Target, endo-1,4-beta-xylanase: MLNLVKQLQSEGVPIDGVGFQCHFIVGEIPGTFQQTLEQFTALGLEVAITELDIRMTLPATAASLAQQQKDYQTVVQACMNVKGCVGITLWDFTDKYSWVPSTFSGQGEACPWDQNLQKKPAYSGITTALA

Starting nanobody, numbered sequentially: QVQLQESGGGLVQAGGSLRLSCATSTHISDLIILAWFRQAPGKEREFVAVLDLRYDSTDYANSVKNRFTISRDNAKNTVYLQMNSLKPEDTAVYYCAAPESMFILRRKDFGFNWGQGTQVTVSS

Predicted starting complex, target first:
Amino acid sequence: MLNLVKQLQSEGVPIDGVGFQCHFIVGEIPGTFQQTLEQFTALGLEVAITELDIRMTLPATAASLAQQQKDYQTVVQACMNVKGCVGITLWDFTDKYSWVPSTFSGQGEACPWDQNLQKKPAYSGITTALA
Amino acid sequence: QVQLQESGGGLVQAGGSLRLSCATSTHISDLIILAWFRQAPGKEREFVAVLDLRYDSTDYANSVKNRFTISRDNAKNTVYLQMNSLKPEDTAVYYCAAPESMFILRRKDFGFNWGQGTQVTVSS
């Protein structure tokens, strides 16, 4: 994508931003995620996280929920650290309506609220990064 | 930012009915979901019912299933909770809540917007 954007700019095509879906897996946030955002903003673009969820193998455990909290914090903090990151949209906010269980057999619990609309540890990871 | 106001609470005998209202400051069609929660003294706030406004679908906590019905009136920007066959265990402050959007950056109030609550008391 980075080379495509550079090519479009060199051809005079107006491009103002890039969206990143960010369908992640618990424990598997790319260590270079913030730097990737910075590569695009260095080109004068805005970036946004457009479809954030962070899924886990079911059943959830205390450990996987704690790691999900850290992972949500990491992703949100990366956007907060990058001046040209202008938005974060959750793909859904509650496990009740998440696409994940029907799409990835044996996986789920991807959202910051559980199927009963109660806060999960991930919610605190997000609010910590936004502070 | 959506404002929510509950009404319709009160004192009712067991087996009776009440209808709660949640008036919204925006068109209901601009919301993603609207949910009812309740909180009894000394307990955590618990889920009661939800209306998914994208698909017009409903769901309920097991404790209220087949007794409570969530519905809406778009013209009045109001969501209702019809509560039938009330039990003393339903005594609580009832809240409506809605997220304004799933967009979270540049928001200081990430999460649900809550109403002030309306008291429901069910006597035996």

All structures and binding effects here are computed predictions, not measurements.

## Round 1

Problem. The starting nanobody is the first reference. Its CDR3 residue Phe103 rests against target Gly87. Is it improved by Phe103Tyr?

Solution. It appears not; predicted binding hardly changes. Tyrosine only grazes target Ile88 and Thr89, and its hydroxyl seems to find no partner.

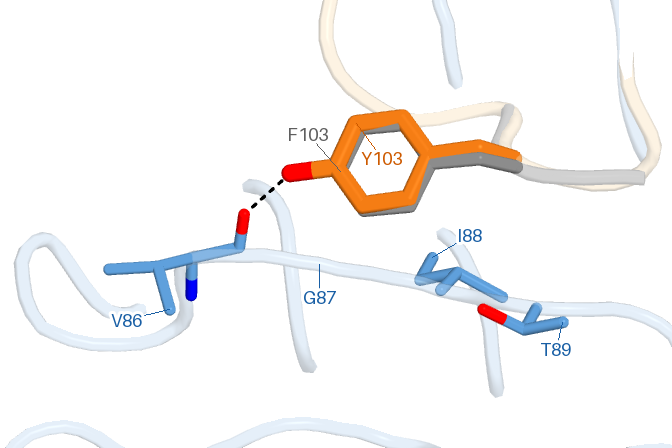
Phe103Tyr near target Gly87, Ile88 and Thr89, with the old side chain gray, the new one orange and the target blue. The close-ups each come from a single predicted structure, whose polar contacts are dashed; the text counts only contacts that most of the models share.

## Round 2

Problem. Besides Phe103, CDR3 carries Gly111, which brushes target Trp113 and Tyr123, and Phe112, which contacts target Phe93, Trp113 and Leu117. Where does the Phe103Leu, Gly111Tyr, Phe112Tyr variant land relative to the reference?

Solution. Far below it in predicted binding, with no reliable docking. Crowding at 111 is plausible, but the three effects cannot be separated.

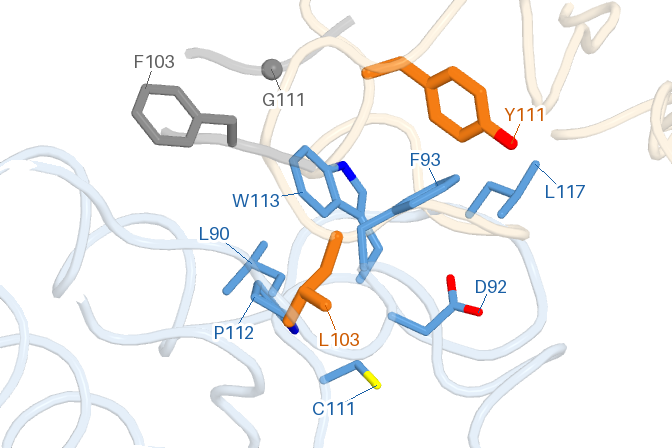
Phe103Leu and Gly111Tyr laid onto the earlier pose, with target Leu90, Phe93 and Trp113.

## Round 3

Problem. True or false: Gly111Thr alone, beside target Trp113 and Tyr123, would favor binding.

Solution. False; it is predicted to disfavor binding, and the pose becomes uncertain. The loop may need glycine's small size or backbone freedom.

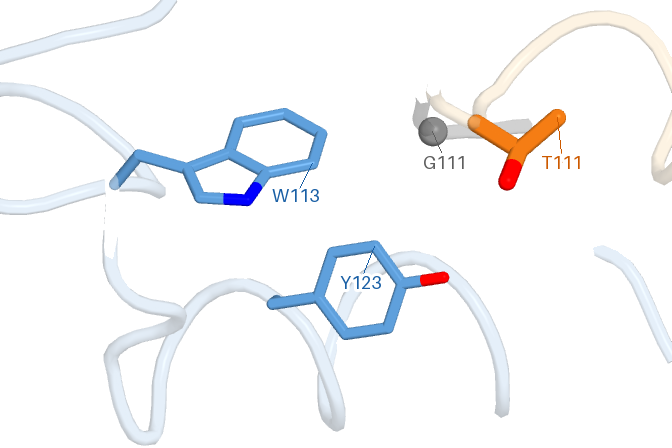
Gly111Thr beside target Trp113 and Tyr123.

## Round 4

Problem. In CDR3, Met102 forms a backbone hydrogen bond with target Leu90 and contacts Leu90, Asp92 and Phe93. Leu105 lies against target Met80 and Val86 through Ile88. What verdict would you give Met102Leu with Leu105Thr?

Solution. Neutral; predicted binding is flat. Leu102 keeps the backbone bond and Phe93 contact, while Thr105 merely grazes target Val86. Binder Phe103 gains target Ile88, but binder Phe110 loses its hydrogen bond to target Tyr123. Leu105's packing seems dispensable.

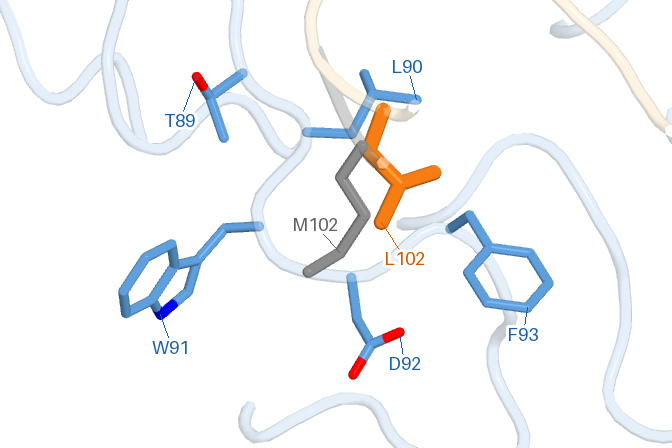
Met102Leu near target Leu90, Asp92 and Phe93.

## Round 5

Problem. Is the binder improved by Leu105Tyr, at that same patch around target Met80?

Solution. It appears not; computed binding stays about level. Tyrosine keeps leucine's contacts, adds target Cys79 and Cys85, and hydrogen-bonds to the Cys85 backbone. More contact need not mean a better design.

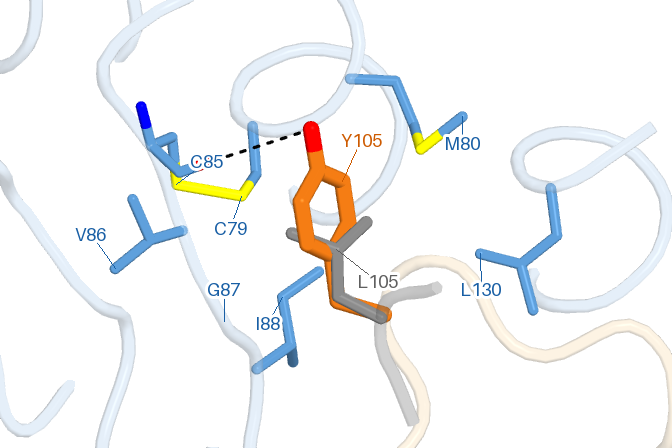
Leu105Tyr among target Cys79, Met80 and Cys85 through Ile88.

## Round 6

Problem. Tyr55 in CDR2 has no lasting target contact, while Met102 and Leu105 sit as in round 4. Where does the Tyr55Arg, Met102Leu, Leu105Ala variant land?

Solution. Above the reference in predicted binding, so it becomes the new one. Arg55 brushes target Asp92 and Tyr97, Leu102 keeps the backbone bond and contacts Asp92 and Phe93, and Ala105 loses touch. Binder Phe47 and Phe103 gain target Lys96 and Ile88, respectively. Positive charge near Asp92 may help, though no substitution is isolated.

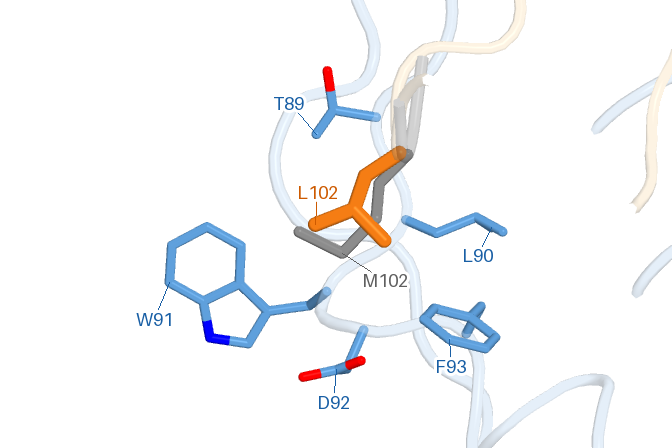
Met102Leu beside target Leu90, Asp92 and Phe93.

## Round 7

Problem. Binder Leu102 now bonds to the target Leu90 backbone and touches Asp92 and Phe93. True or false: reverting it with Leu102Met would favor binding.

Solution. False; predicted binding is essentially unaffected, and Leu102 stays. Methionine makes the same contacts, suggesting that the previous gain comes from position 55, 105 or both.

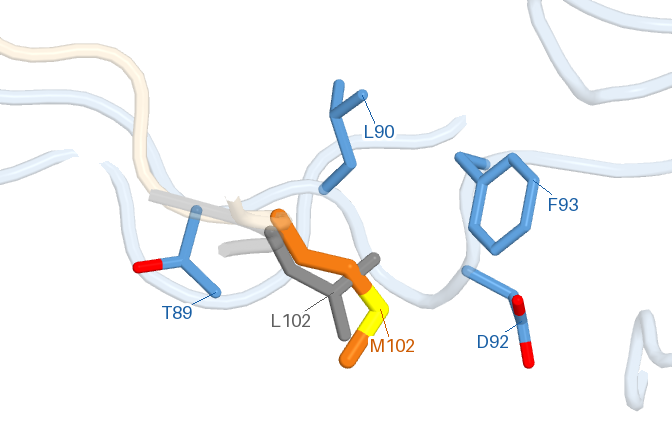
Leu102Met near target Leu90, Asp92 and Phe93.

## Round 8

Problem. In CDR3, Ile104 pairs its backbone with target Ile88 and contacts Ile88, Leu90 and Leu130. Gly111 skims target Trp113 and Tyr123, and Phe112 meets target Phe93. What verdict would you give Ile104Leu, Gly111Ala and Phe112Leu together?

Solution. Strongly unfavorable; predicted binding plunges and no dependable pose emerges. Losing glycine is suspect after round 3, but reshaping either hydrophobic side chain could also contribute.

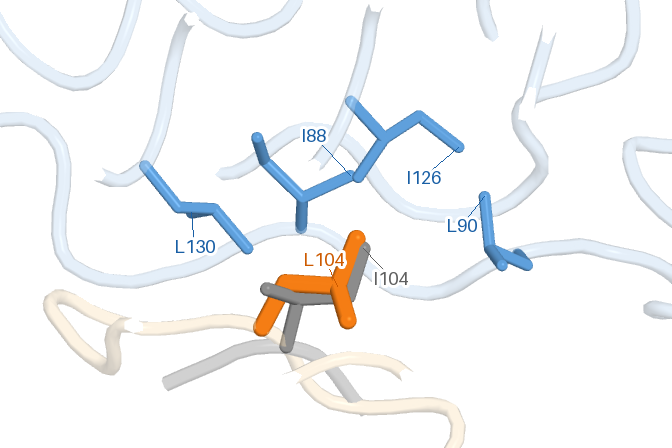
Ile104Leu among target Ile88, Leu90, Ile126 and Leu130.

## Round 9

Problem. Ile33 in CDR1 touches target Phe93 and Leu117. In CDR2, Val50 touches target Lys96 and Leu117, and Asp52 touches target Tyr97. Is the binder improved by Ile33Leu, Val50Phe and Asp52Glu?

Solution. It appears not; predicted binding worsens sharply, and the complex cannot be placed with confidence. Two side chains grow and one changes its branching, perhaps overfilling a snug surface.

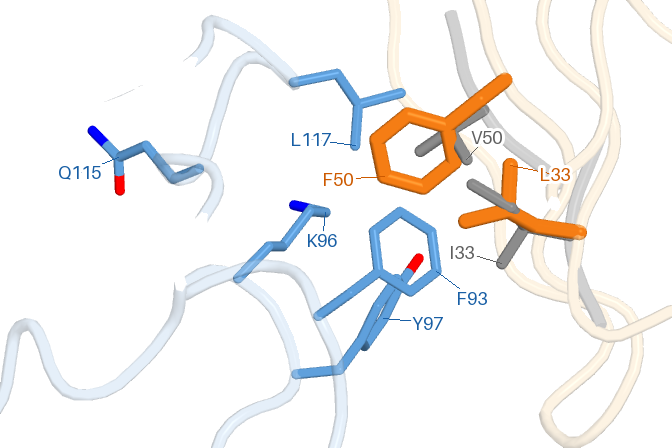
Val50Phe and Ile33Leu near target Phe93, Lys96, Tyr97 and Leu117.

## Round 10

Problem. Arg106 in CDR3 hydrogen-bonds to the backbone of target Cys79, Met80, Val82 and Cys85, and leans on Met80. Where does Arg106Ile land?

Solution. Far below the reference in predicted binding, without a credible pose. Arginine probably caps the exposed carbonyls at this helix end, which isoleucine's side chain cannot do.

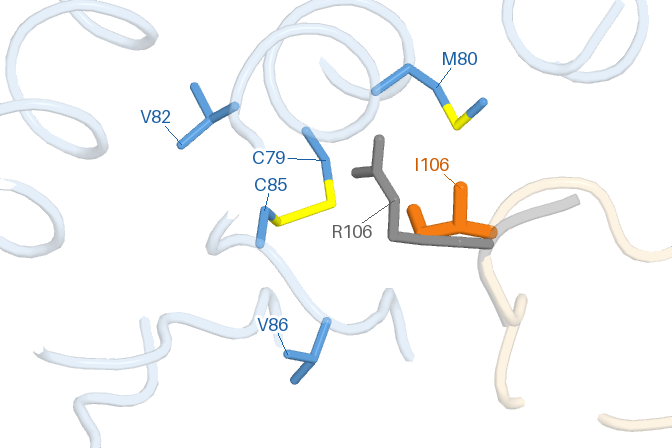
Arg106Ile near target Cys79, Met80, Val82 and Cys85.

## Round 11

Problem. Arg54 in CDR2 forms a salt bridge with target Asp92, and Gly111 still borders target Trp113 and Tyr123. True or false: Arg54Lys with Gly111Asn would favor binding.

Solution. False; predicted binding drops steeply. Lys54 keeps the charge but loses the bridge. Asn111 hydrogen-bonds to target Lys119, while binder Phe110 loses target Leu130. Lysine's shorter reach, the missing glycine or both could be responsible.

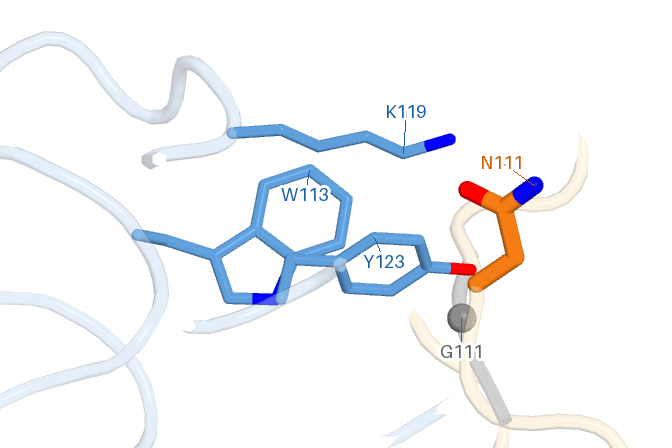
Gly111Asn near target Trp113, Lys119 and Tyr123.

## Round 12

Problem. What verdict would you give Leu102Lys, where binder leucine meets target Leu90, Asp92 and Phe93?

Solution. Very unfavorable; computed binding collapses and no trustworthy pose remains. Despite the nearby aspartate, this spot seems to need nonpolar packing.

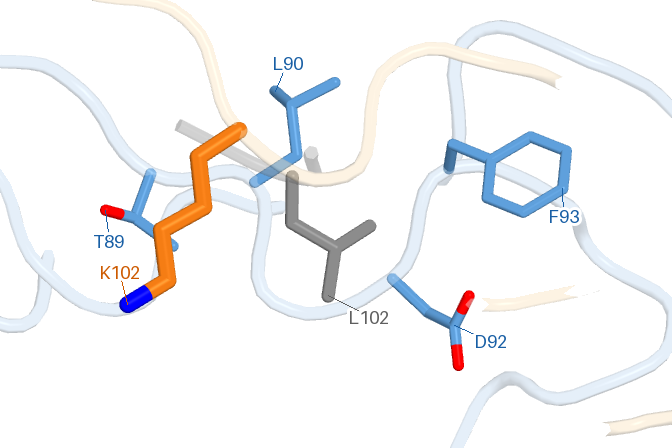
Leu102Lys beside target Leu90, Asp92 and Phe93.

## Round 13

Problem. Is the binder improved by Leu102Arg, at the same site beside target Phe93?

Solution. It appears not; predicted binding worsens, though less severely. Arg102 loses the backbone bond and only skims target Ile88 through Leu90, and binder Phe47 loses target Lys96. Positive charge here apparently unsettles the loop.

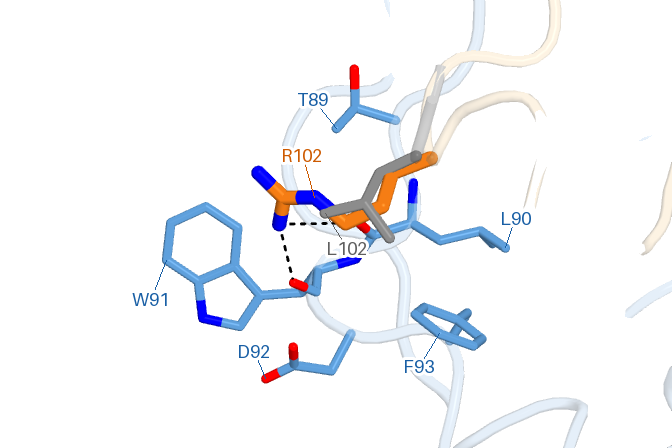
Leu102Arg near target Thr89, Leu90, Asp92 and Phe93.

## Round 14

Problem. In CDR3, Pro99 rests on target Phe93 and Ala105 has no stable contact. Where does the Pro99Leu, Ala105His variant land?

Solution. Above the reference in predicted binding, and it takes over. Leu99 keeps Phe93, while His105 contacts target Val86 through Ile88 and hydrogen-bonds to the Cys85 backbone. Binder Arg55 gains a salt bridge with target Asp92, and binder Leu102 reaches target Leu90. Similar contacts from Tyr105 brought no gain earlier, so histidine cannot simply take the credit.

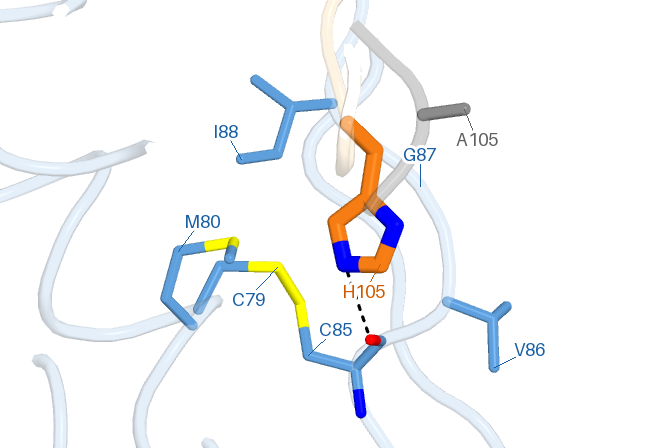
Ala105His near target Cys85, Val86, Gly87 and Ile88.

## Round 15

Problem. Arg107 in CDR3 only just reaches target Leu130. True or false: Arg107Asn would favor binding.

Solution. True, as predicted here, and it joins the reference. Asn107 makes no lasting contact. Binder Ile104 gains target Leu130 and binder Arg106 gains bonds to the target Cys79 and Val82 backbone, while binder His105 loses Cys85 through Gly87. The benefit may come from the loop resettling.

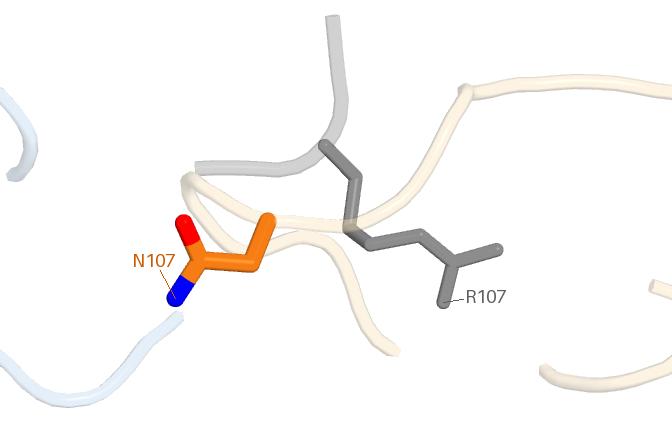
Arg107Asn, with the old binder laid onto the new pose and no target residue close enough to draw.

## Round 16

Problem. Leu53 in CDR2 makes no consistent target contact. What verdict would you give Leu53Phe?

Solution. Favorable; predicted binding goes up, and the substitution is kept. Phe53 also stays clear of the target, but binder Ile32, Arg55 and Phe110 gain target Phe93, Tyr97 and Thr127, respectively. The effect is presumably indirect, and its mechanism is unclear.

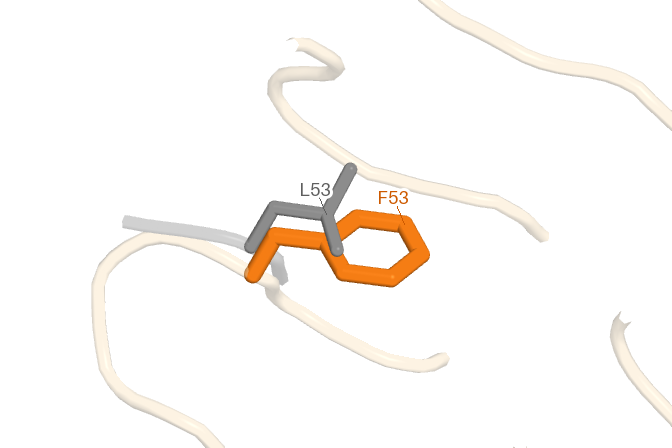
Leu53Phe, with no target residue close enough to draw.

## What the predictions favor

The best design carries Leu53Phe, Tyr55Arg, Pro99Leu, Met102Leu, Leu105His and Arg107Asn. It is predicted to bind far better than the start, with a confidently modelled interface.

Final nanobody: QVQLQESGGGLVQAGGSLRLSCATSTHISDLIILAWFRQAPGKEREFVAVLDFRRDSTDYANSVKNRFTISRDNAKNTVYLQMNSLKPEDTAVYYCAALESLFIHRNKDFGFNWGQGTQVTVSS

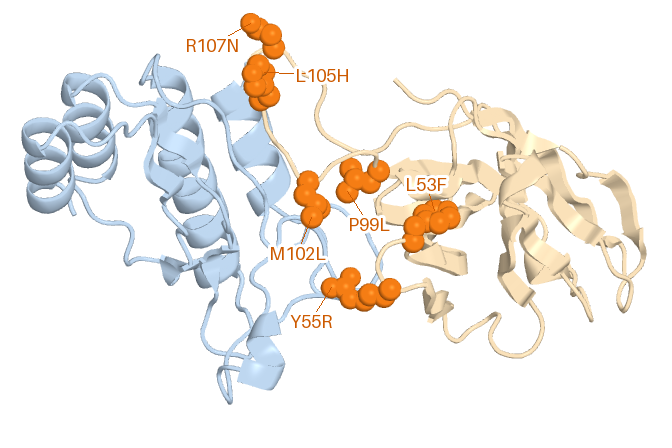
The final complex, with the target pale blue, the binder pale orange and substituted side chains as orange spheres.

The predictions favor a CDR3 whose backbone pairs with target Leu90 and Ile88, through leucine or methionine at 102 and isoleucine at 104. Binder Phe110 fills the hydrophobic patch around target Trp113, Tyr123 and Leu130. Binder Ile32, Ile33, Leu99 and Phe112 surround target Phe93, while Phe37, Phe47 and Val50 cover target Leu117.

The favored polar partners are binder Arg54 and Arg55 for target Asp92, binder Asp59 for target Lys96, and binder Arg106 for the target backbone around Met80. Binder position 105 tolerates varied side chains, and Phe53 and Asn107 seem to help indirectly.

The predictions argue against positive charge at 102, losing Arg106 and replacing Gly111. Changes at 33, 50, 52, 54, 104 and 112 also warrant caution, although they fare badly only in combinations and are never tested alone.